# Mutating a nanobody against an addiction module antidote protein

Target, an addiction module antidote protein from Actinomycetota: MDLSEKYKKFDAADYLKDLDDVAAFLEGALEDSLEDPTAVPHALGIIARSQNMSELARRVGMSRDGLYKALSTDGNPTWSTILKVTNALGLRFELHSVA

Starting nanobody binder, numbered sequentially like the target: EVQLVESGGGLVQPGGSLRLSCTASGMPSIYLAMGWYRQAPGNQRELAATIAMTRKLKYADSVKGRFTISRDKNTVYLQMNSLKPEDTAVYYCHLISEDLSGRTYDYWGQGTQVTVSS

Predicted complex (target, then binder):
Amino acid sequence: MDLSEKYKKFDAADYLKDLDDVAAFLEGALEDSLEDPTAVPHALGIIARSQNMSELARRVGMSRDGLYKALSTDGNPTWSTILKVTNALGLRFELHSVA
Amino acid sequence: EVQLVESGGGLVQPGGSLRLSCTASGMPSIYLAMGWYRQAPGNQRELAATIAMTRKLKYADSVKGRFTISRDKNTVYLQMNSLKPEDTAVYYCHLISEDLSGRTYDYWGQGTQVTVSS
Repeated sequence: MDLSEKYKKFDAADYLKDLDDVAAFLEGALEDSLEDPTAVPHALGIIARSQNMSELARRVGMSRDGLYKALSTDGNPTWSTILKVTNALGLRFELHSVA
Repeated sequence: EVQLVESGGGLVQPGGSLRLSCTASGMPSIYLAMGWYRQAPGNQRELAATIAMTRKLKYADSVKGRFTISRDKNTVYLQMNSLKPEDTAVYYCHLISEDLSGRTYDYWGQGTQVTVSS
């Protein structure tokens, strides 16, 4: 039996079941965001695909396909999109001095 | 490219302890989980423990209370206490990630042998 048959289709929703999970996931992405500017958009794409994409899209004023493409492609969602998505998830960015 | 290197396997008496470690190189900034699977002779590879990027933990029932998974940056550890002969297996480090297009990838180490015998 090859290994591919042992791995059920991975579902990120198994790891992102509530807002605390979503926040922890995004905090991990923020820790790497200076080294990897795609980290936060990438994490939001995973979250959006694991949640009710249609409801999230409705809250941010985008089509479901439009939100999916903005968060899943070669990775350049607008800052406005990022803010709308995080706000719709009940999340907020906070800035702290690092120097 | 992601590479996983395990260490810490060996021969130990029943009731003993071992600590496995796995260091990931080329690790993506965003991944879903790291963990350990094991395969005894004649059996299918099965989950032992995982730790998600969210820090949620999952254990197989057969190891619950005896094994503890933890992570420090790009290294994942498996502390195995109260080892039993049935824990004898090759232990494989595992990382699962998702790319920007939503495709998932599994990465595996080469495995480290754990043998529990008197």

All structures and binding changes were predicted computationally, and none was confirmed by measurement.

## Trial 1: Leu32→Val

For Leu32→Val in CDR1, the predicted binding verdict was unfavorable. Leucine had rested against the target's Ala12 and Ile46. Valine may have been too short to reach them, although the variant could not be placed reliably.

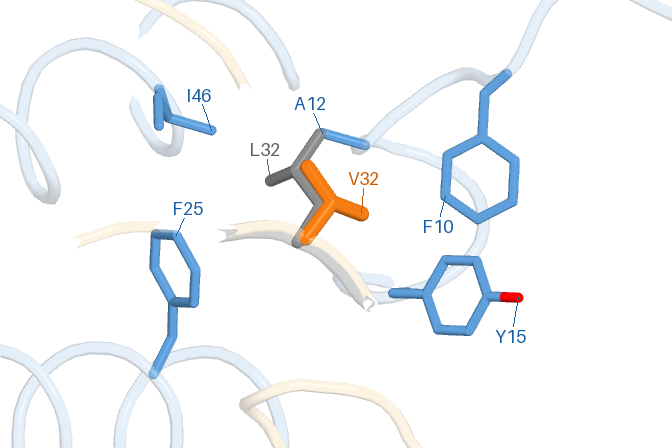
Leu32→Val near target Ala12 and Ile46, with the old side chain gray, the new one orange and target residues blue. Throughout, dashed lines are the polar contacts of just the one model drawn; a bond that most other predictions lack is treated as absent in the text.

## Trial 2: Glu98→Tyr

With Glu98→Tyr in CDR3, predicted binding worsened. Glutamate had touched the target's Ile46, formed a salt bridge with Arg49 and made a backbone hydrogen bond to His42. The variant's pose was uncertain, but neutral tyrosine could not have preserved the charge pair.

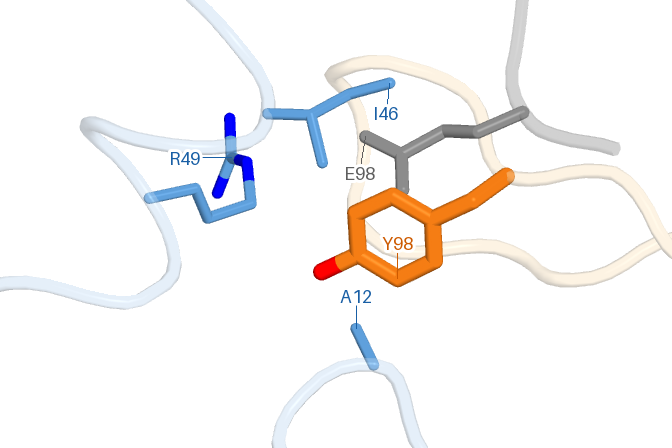
Glu98→Tyr near target Ile46 and Arg49.

## Trial 3: Ser29→Asp and Met53→Phe

Ser29→Asp in CDR1 and Met53→Phe in CDR2 pushed predicted binding sharply downward. Serine had lain beside the target's Asp32 and hydrogen-bonded to Asp36, while methionine had met Phe25 and Gly28. Repulsion between aspartates or crowding by the rigid ring could have been responsible, but no dependable pose emerged.

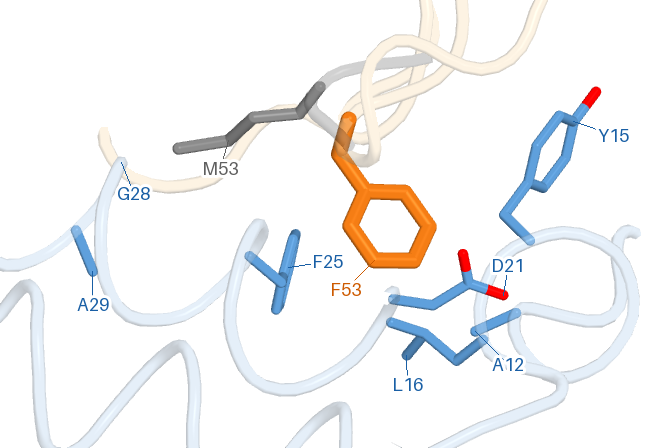
Met53→Phe, overlaid on the parent's pose, near target Phe25 and Gly28.

## Trial 4: Met53→Ile and Thr104→Gln

Given Met53→Ile and Thr104→Gln, the variant was expected to bind less well than the parent sequence. Branched isoleucine may have fitted the target's Phe25 and Gly28 less easily than flexible methionine. Thr104, in CDR3, had only grazed target Phe10. Neither mutation was isolated, and the new contacts were uncertain.

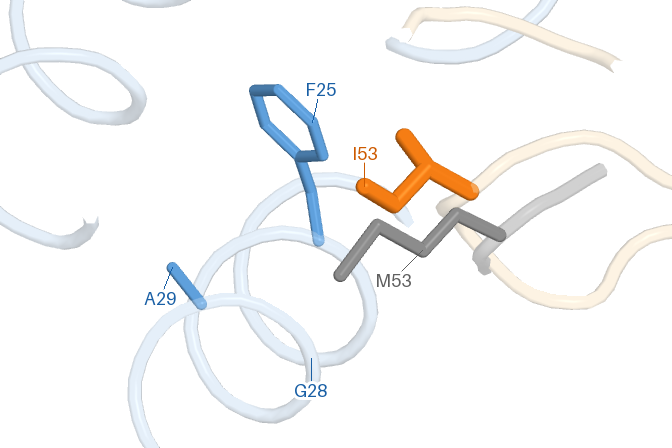
Met53→Ile near target Phe25 and Gly28.

## Trial 5: Ser29→Ala

The Ser29→Ala variant bound worse in the prediction. Although it could not be positioned with confidence, the mutation removed only a hydroxyl, suggesting that serine's hydrogen bond to the target's Asp36 mattered.

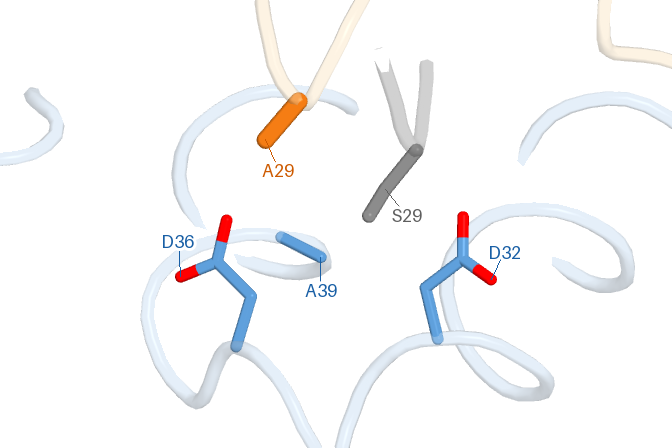
Ser29→Ala near target Asp32 and Asp36.

## Trial 6: Ile30→Met and Leu32→Tyr

For Ile30→Met and Leu32→Tyr, both in CDR1, the computed verdict was unfavorable. Isoleucine had nestled among the target's Phe25, Ala29, Ala39 and His42, and leucine against Ala12 and Ile46. Either replacement may have disturbed this largely nonpolar fit, though no reliable pose showed how.

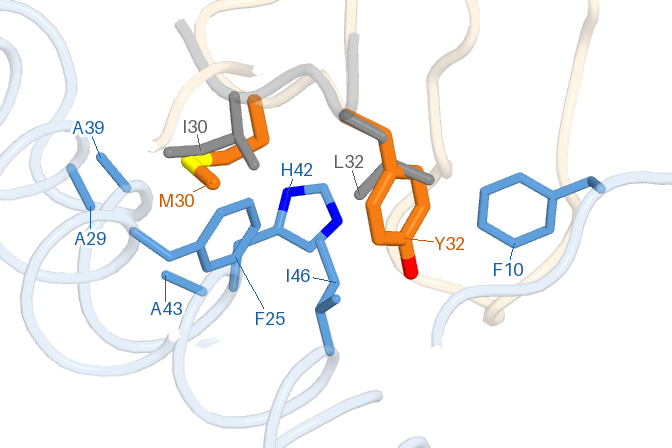
Ile30→Met and Leu32→Tyr near target Phe25, His42 and Ile46.

## Trial 7: Ile30→Met and Leu100→Val

Predicted binding worsened with Ile30→Met and Leu100→Val, the latter in CDR3. Both original residues had touched the target's His42, and the variant's placement was unclear. Methionine at position 30 had now appeared in two setbacks, but never alone, so its role remained unproven.

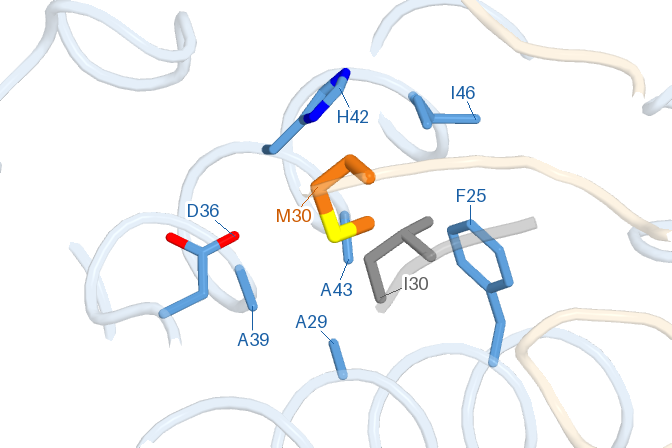
Ile30→Met near target Phe25, Ala39 and His42.

## Trial 8: Ile96→Tyr

Ile96→Tyr in CDR3 moved predicted binding upward. Isoleucine had contacted only the target's Phe10. Tyrosine kept that contact, hydrogen-bonded to the Phe10 backbone and reached Asp11 and Tyr15, so a larger ring apparently suited this aromatic patch. The binder's Ile30 also gained contact with target Ala43. This variant became the parent sequence.

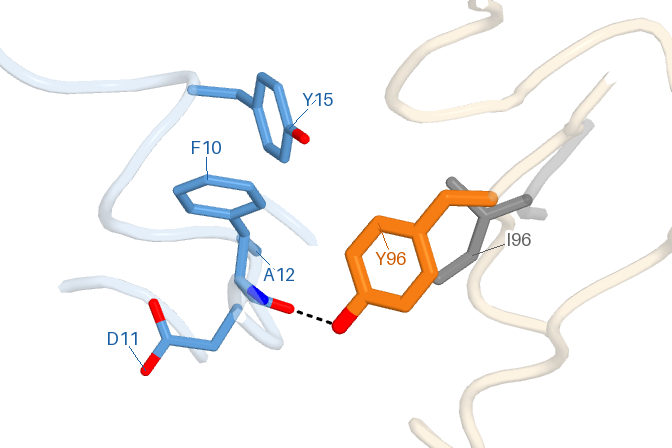
Ile96→Tyr near target Phe10, Asp11 and Tyr15.

## Trial 9: Thr54→Leu and Tyr96→Trp

With Thr54→Leu in CDR2 and Tyr96→Trp, the variant was expected to surpass the parent sequence in binding. The pose shifted, and position 54 traded the target's Asp21 and Ala24 for Gly28 and Ala29 while keeping Phe25, a nonpolar helical surface that plausibly suited leucine.

Tryptophan gave up tyrosine's hydrogen bond and lay against target Lys9 and Phe10. The binder's Leu32 and Ala33 also gathered around Phe10. Credit could not be divided between the mutations, and both were carried forward.

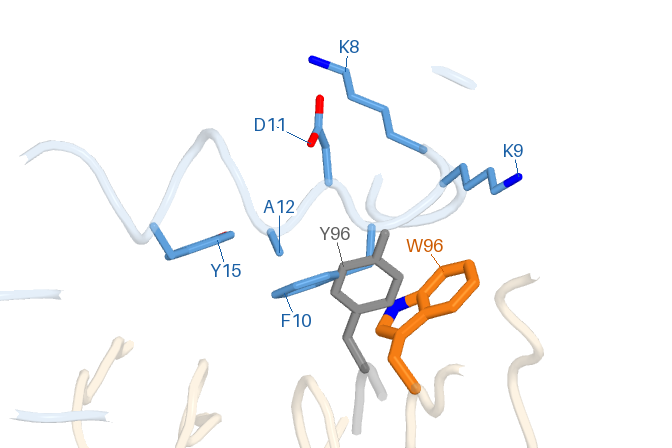
Tyr96→Trp near target Lys9 and Phe10.

## Trial 10: Lys58→Asn

The Lys58→Asn variant was predicted to bind about as well as the parent sequence. At this CDR2 position, lysine had leaned on the target's Tyr15, which the shorter asparagine only brushed. That contact seemed dispensable, but the mutation was not adopted.

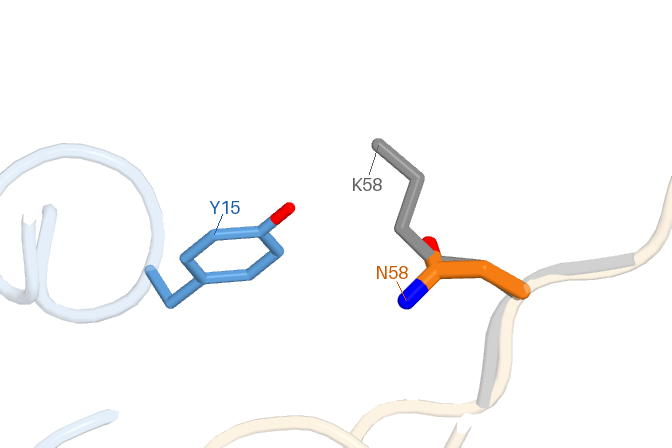
Lys58→Asn near target Tyr15.

## Trial 11: Ala52→Ile and Asp99→Glu

For Ala52→Ile in CDR2 and Asp99→Glu in CDR3, the predicted binding verdict was favorable. Isoleucine met the same target rings as alanine, Phe10 and Tyr15, perhaps filling the space more fully. Aspartate had scarcely reached target Arg49, whereas the longer glutamate hydrogen-bonded to Thr73. The binder's Leu32 also gained contact with target Phe25. Either mutation could have helped, and both entered the parent sequence.

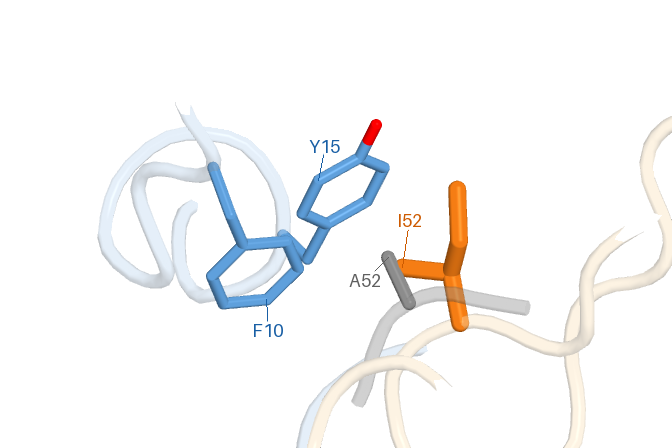
Ala52→Ile near target Phe10 and Tyr15.

## Trial 12: Ser97→Asn

Predicted binding held roughly steady with Ser97→Asn in CDR3. Serine had only skimmed the target's His42, and asparagine found no lasting partner, consistent with a peripheral position. Contacts in CDR1 rearranged with little net effect, and the parent sequence was kept.

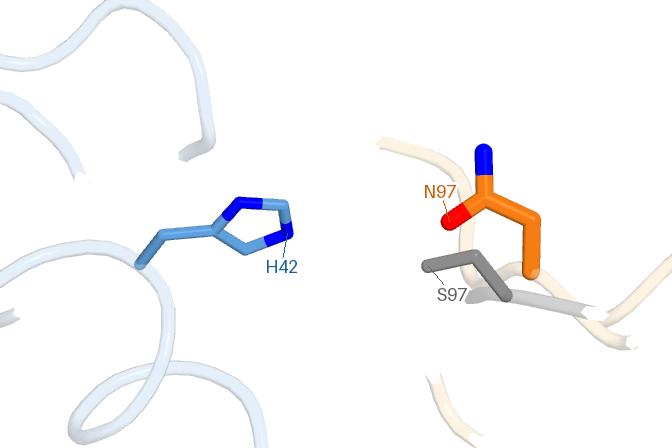
Ser97→Asn near target His42.

## Trial 13: Ser29→Lys and Lys56→Ala

Ser29→Lys and Lys56→Ala, the latter in CDR2, drove predicted binding far down. Serine had by now been hydrogen-bonding to the target's Asp36 and Thr38, and lysine exchanged these bonds for a salt bridge with Glu35. Alanine lost the contact that Lys56 had made with target Tyr15. The new charge pair apparently could not offset the combined losses.

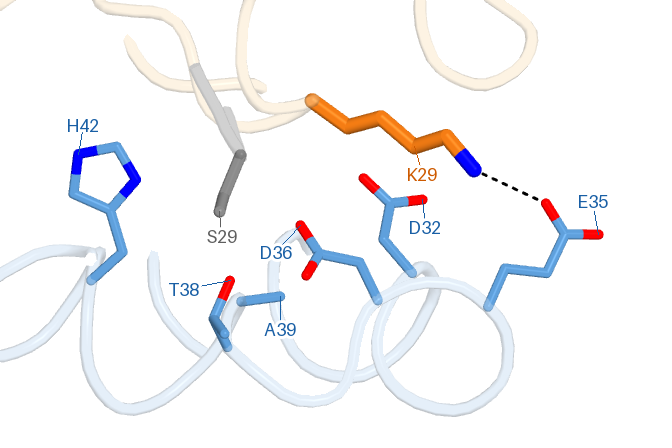
Ser29→Lys near target Glu35, Asp36 and Thr38.

## Trial 14: Trp96→Tyr and Leu100→Val

Given Trp96→Tyr and Leu100→Val, the variant was expected to roughly equal the parent sequence in binding. Either ring at position 96 rested on the target's Phe10. The smaller valine kept target Gly45 and Tyr68 and added Ser72, but lost Arg49, Met53 and Leu71. Both positions seemed tolerant, unless opposing effects canceled. Neither mutation was retained.

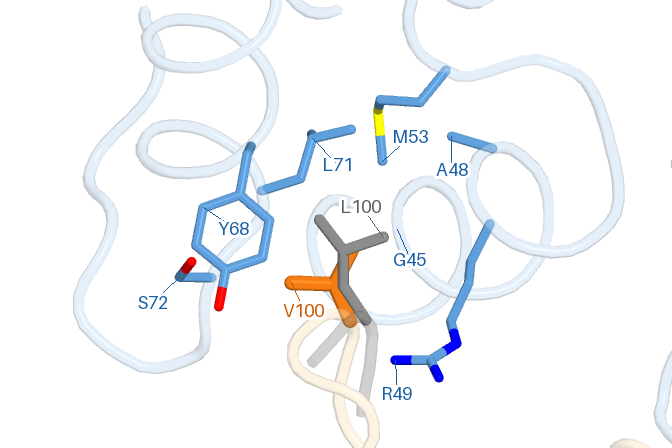
Leu100→Val near target Gly45, Tyr68 and Ser72.

## Trial 15: Glu98→Tyr

On the updated parent sequence, the Glu98→Tyr variant bound far worse in the prediction. Tyrosine lay against the target's Ile46 and Arg49 but lacked glutamate's salt bridge to Arg49 and backbone hydrogen bond to His42. In CDR1, hydrogen bonds to target Thr38 and His42 also disappeared. Together with trial 2, this suggested that aromatic packing could not replace the charge pair.

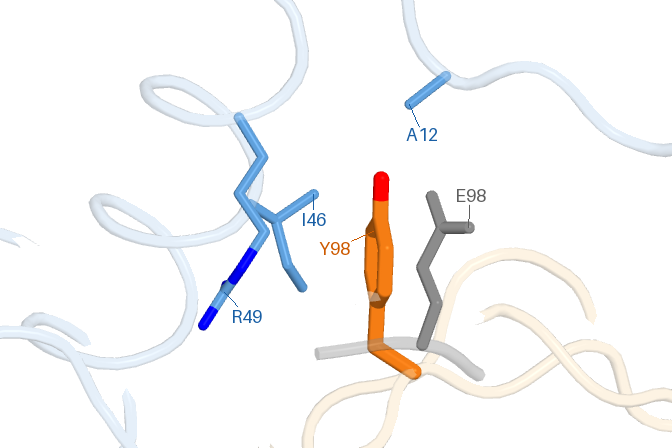
Glu98→Tyr near target Ile46 and Arg49.

## Trial 16: Met53→Tyr

For Met53→Tyr, the computed binding verdict was unfavorable. Methionine had sat among the target's Phe10, Ala12, Tyr15, Leu16 and Phe25. Tyrosine reached Asp21 and hydrogen-bonded to the Leu16 backbone, but lost Phe10 and Ala12, while the binder's Ile52 lost target Tyr15. As with phenylalanine and isoleucine, a less flexible side chain may have fitted this pocket poorly.

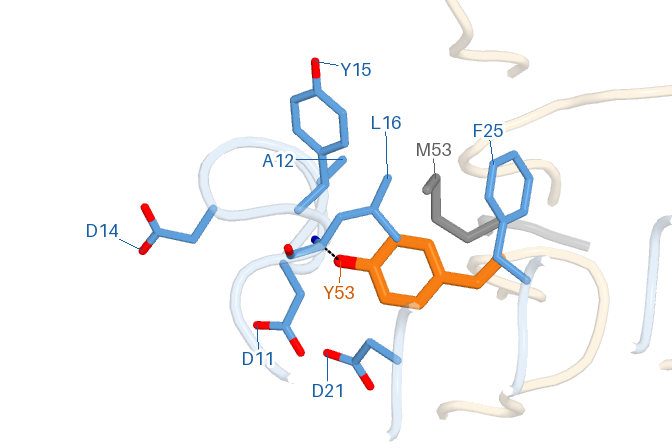
Met53→Tyr near target Tyr15, Leu16, Asp21 and Phe25.

## Trial 17: Leu54→Gly and Gly102→Val

Predicted binding worsened greatly with Leu54→Gly and Gly102→Val, the latter in CDR3. Glycine lost leucine's hold on the target's Phe25, Gly28 and Ala29. Gly102 had only grazed target Arg49, and valine made no stable contact. The lost packing was the more visible explanation, though valine might also have strained the loop. The parent sequence stood.

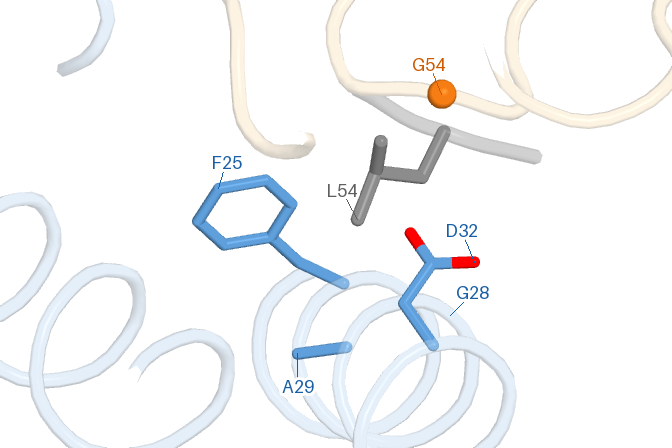
Leu54→Gly near target Phe25, Gly28 and Ala29.

## The resulting design

The best design came from trial 11 and carried Ala52→Ile, Thr54→Leu, Ile96→Trp and Asp99→Glu. It was predicted to bind far better than the starting nanobody, with moderate confidence in the modeled interface.

Final sequence: EVQLVESGGGLVQPGGSLRLSCTASGMPSIYLAMGWYRQAPGNQRELAATIIMLRKLKYADSVKGRFTISRDKNTVYLQMNSLKPEDTAVYYCHLWSEELSGRTYDYWGQGTQVTVSS

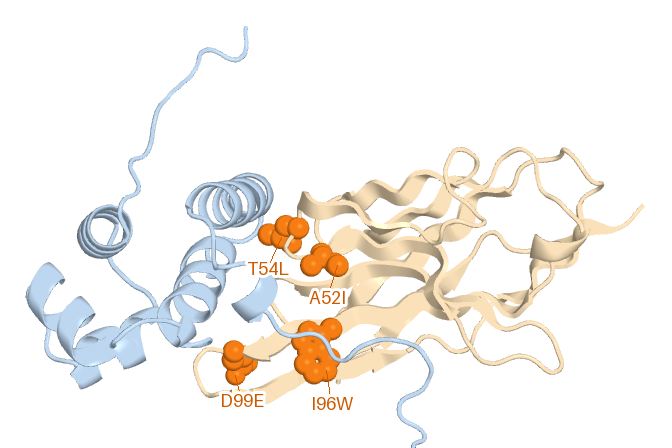
The final complex, with the target pale blue, the binder pale orange and side chains differing from the start as orange spheres.

## What the predictions favored

The predictions favored nonpolar coverage of the target's Phe10, Tyr15, Phe25 and Ile46. On the binder, this meant an aromatic residue at 96, flexible methionine at 53 and leucine at 32. Isoleucines at 30 and 52 and leucine at 54 completed the surface, although their contributions were never isolated.

Around that core, the predictions favored small, hydrogen-bonding Ser29 beside target Asp36 and Thr38, and acidic Glu98 opposite target Arg49. The binder's Glu99 reached target Thr73, while binder positions 58 and 97, and possibly 100, allowed some variation.

The changes to avoid were shortening Leu32, removing the hydroxyl of Ser29, and putting tyrosine at 53 or 98. Charged residues at 29 and glycine at 54 were also suspect, though tested only alongside other mutations. A new salt bridge or hydrogen bond did not ensure better predicted binding when existing contacts were lost with it.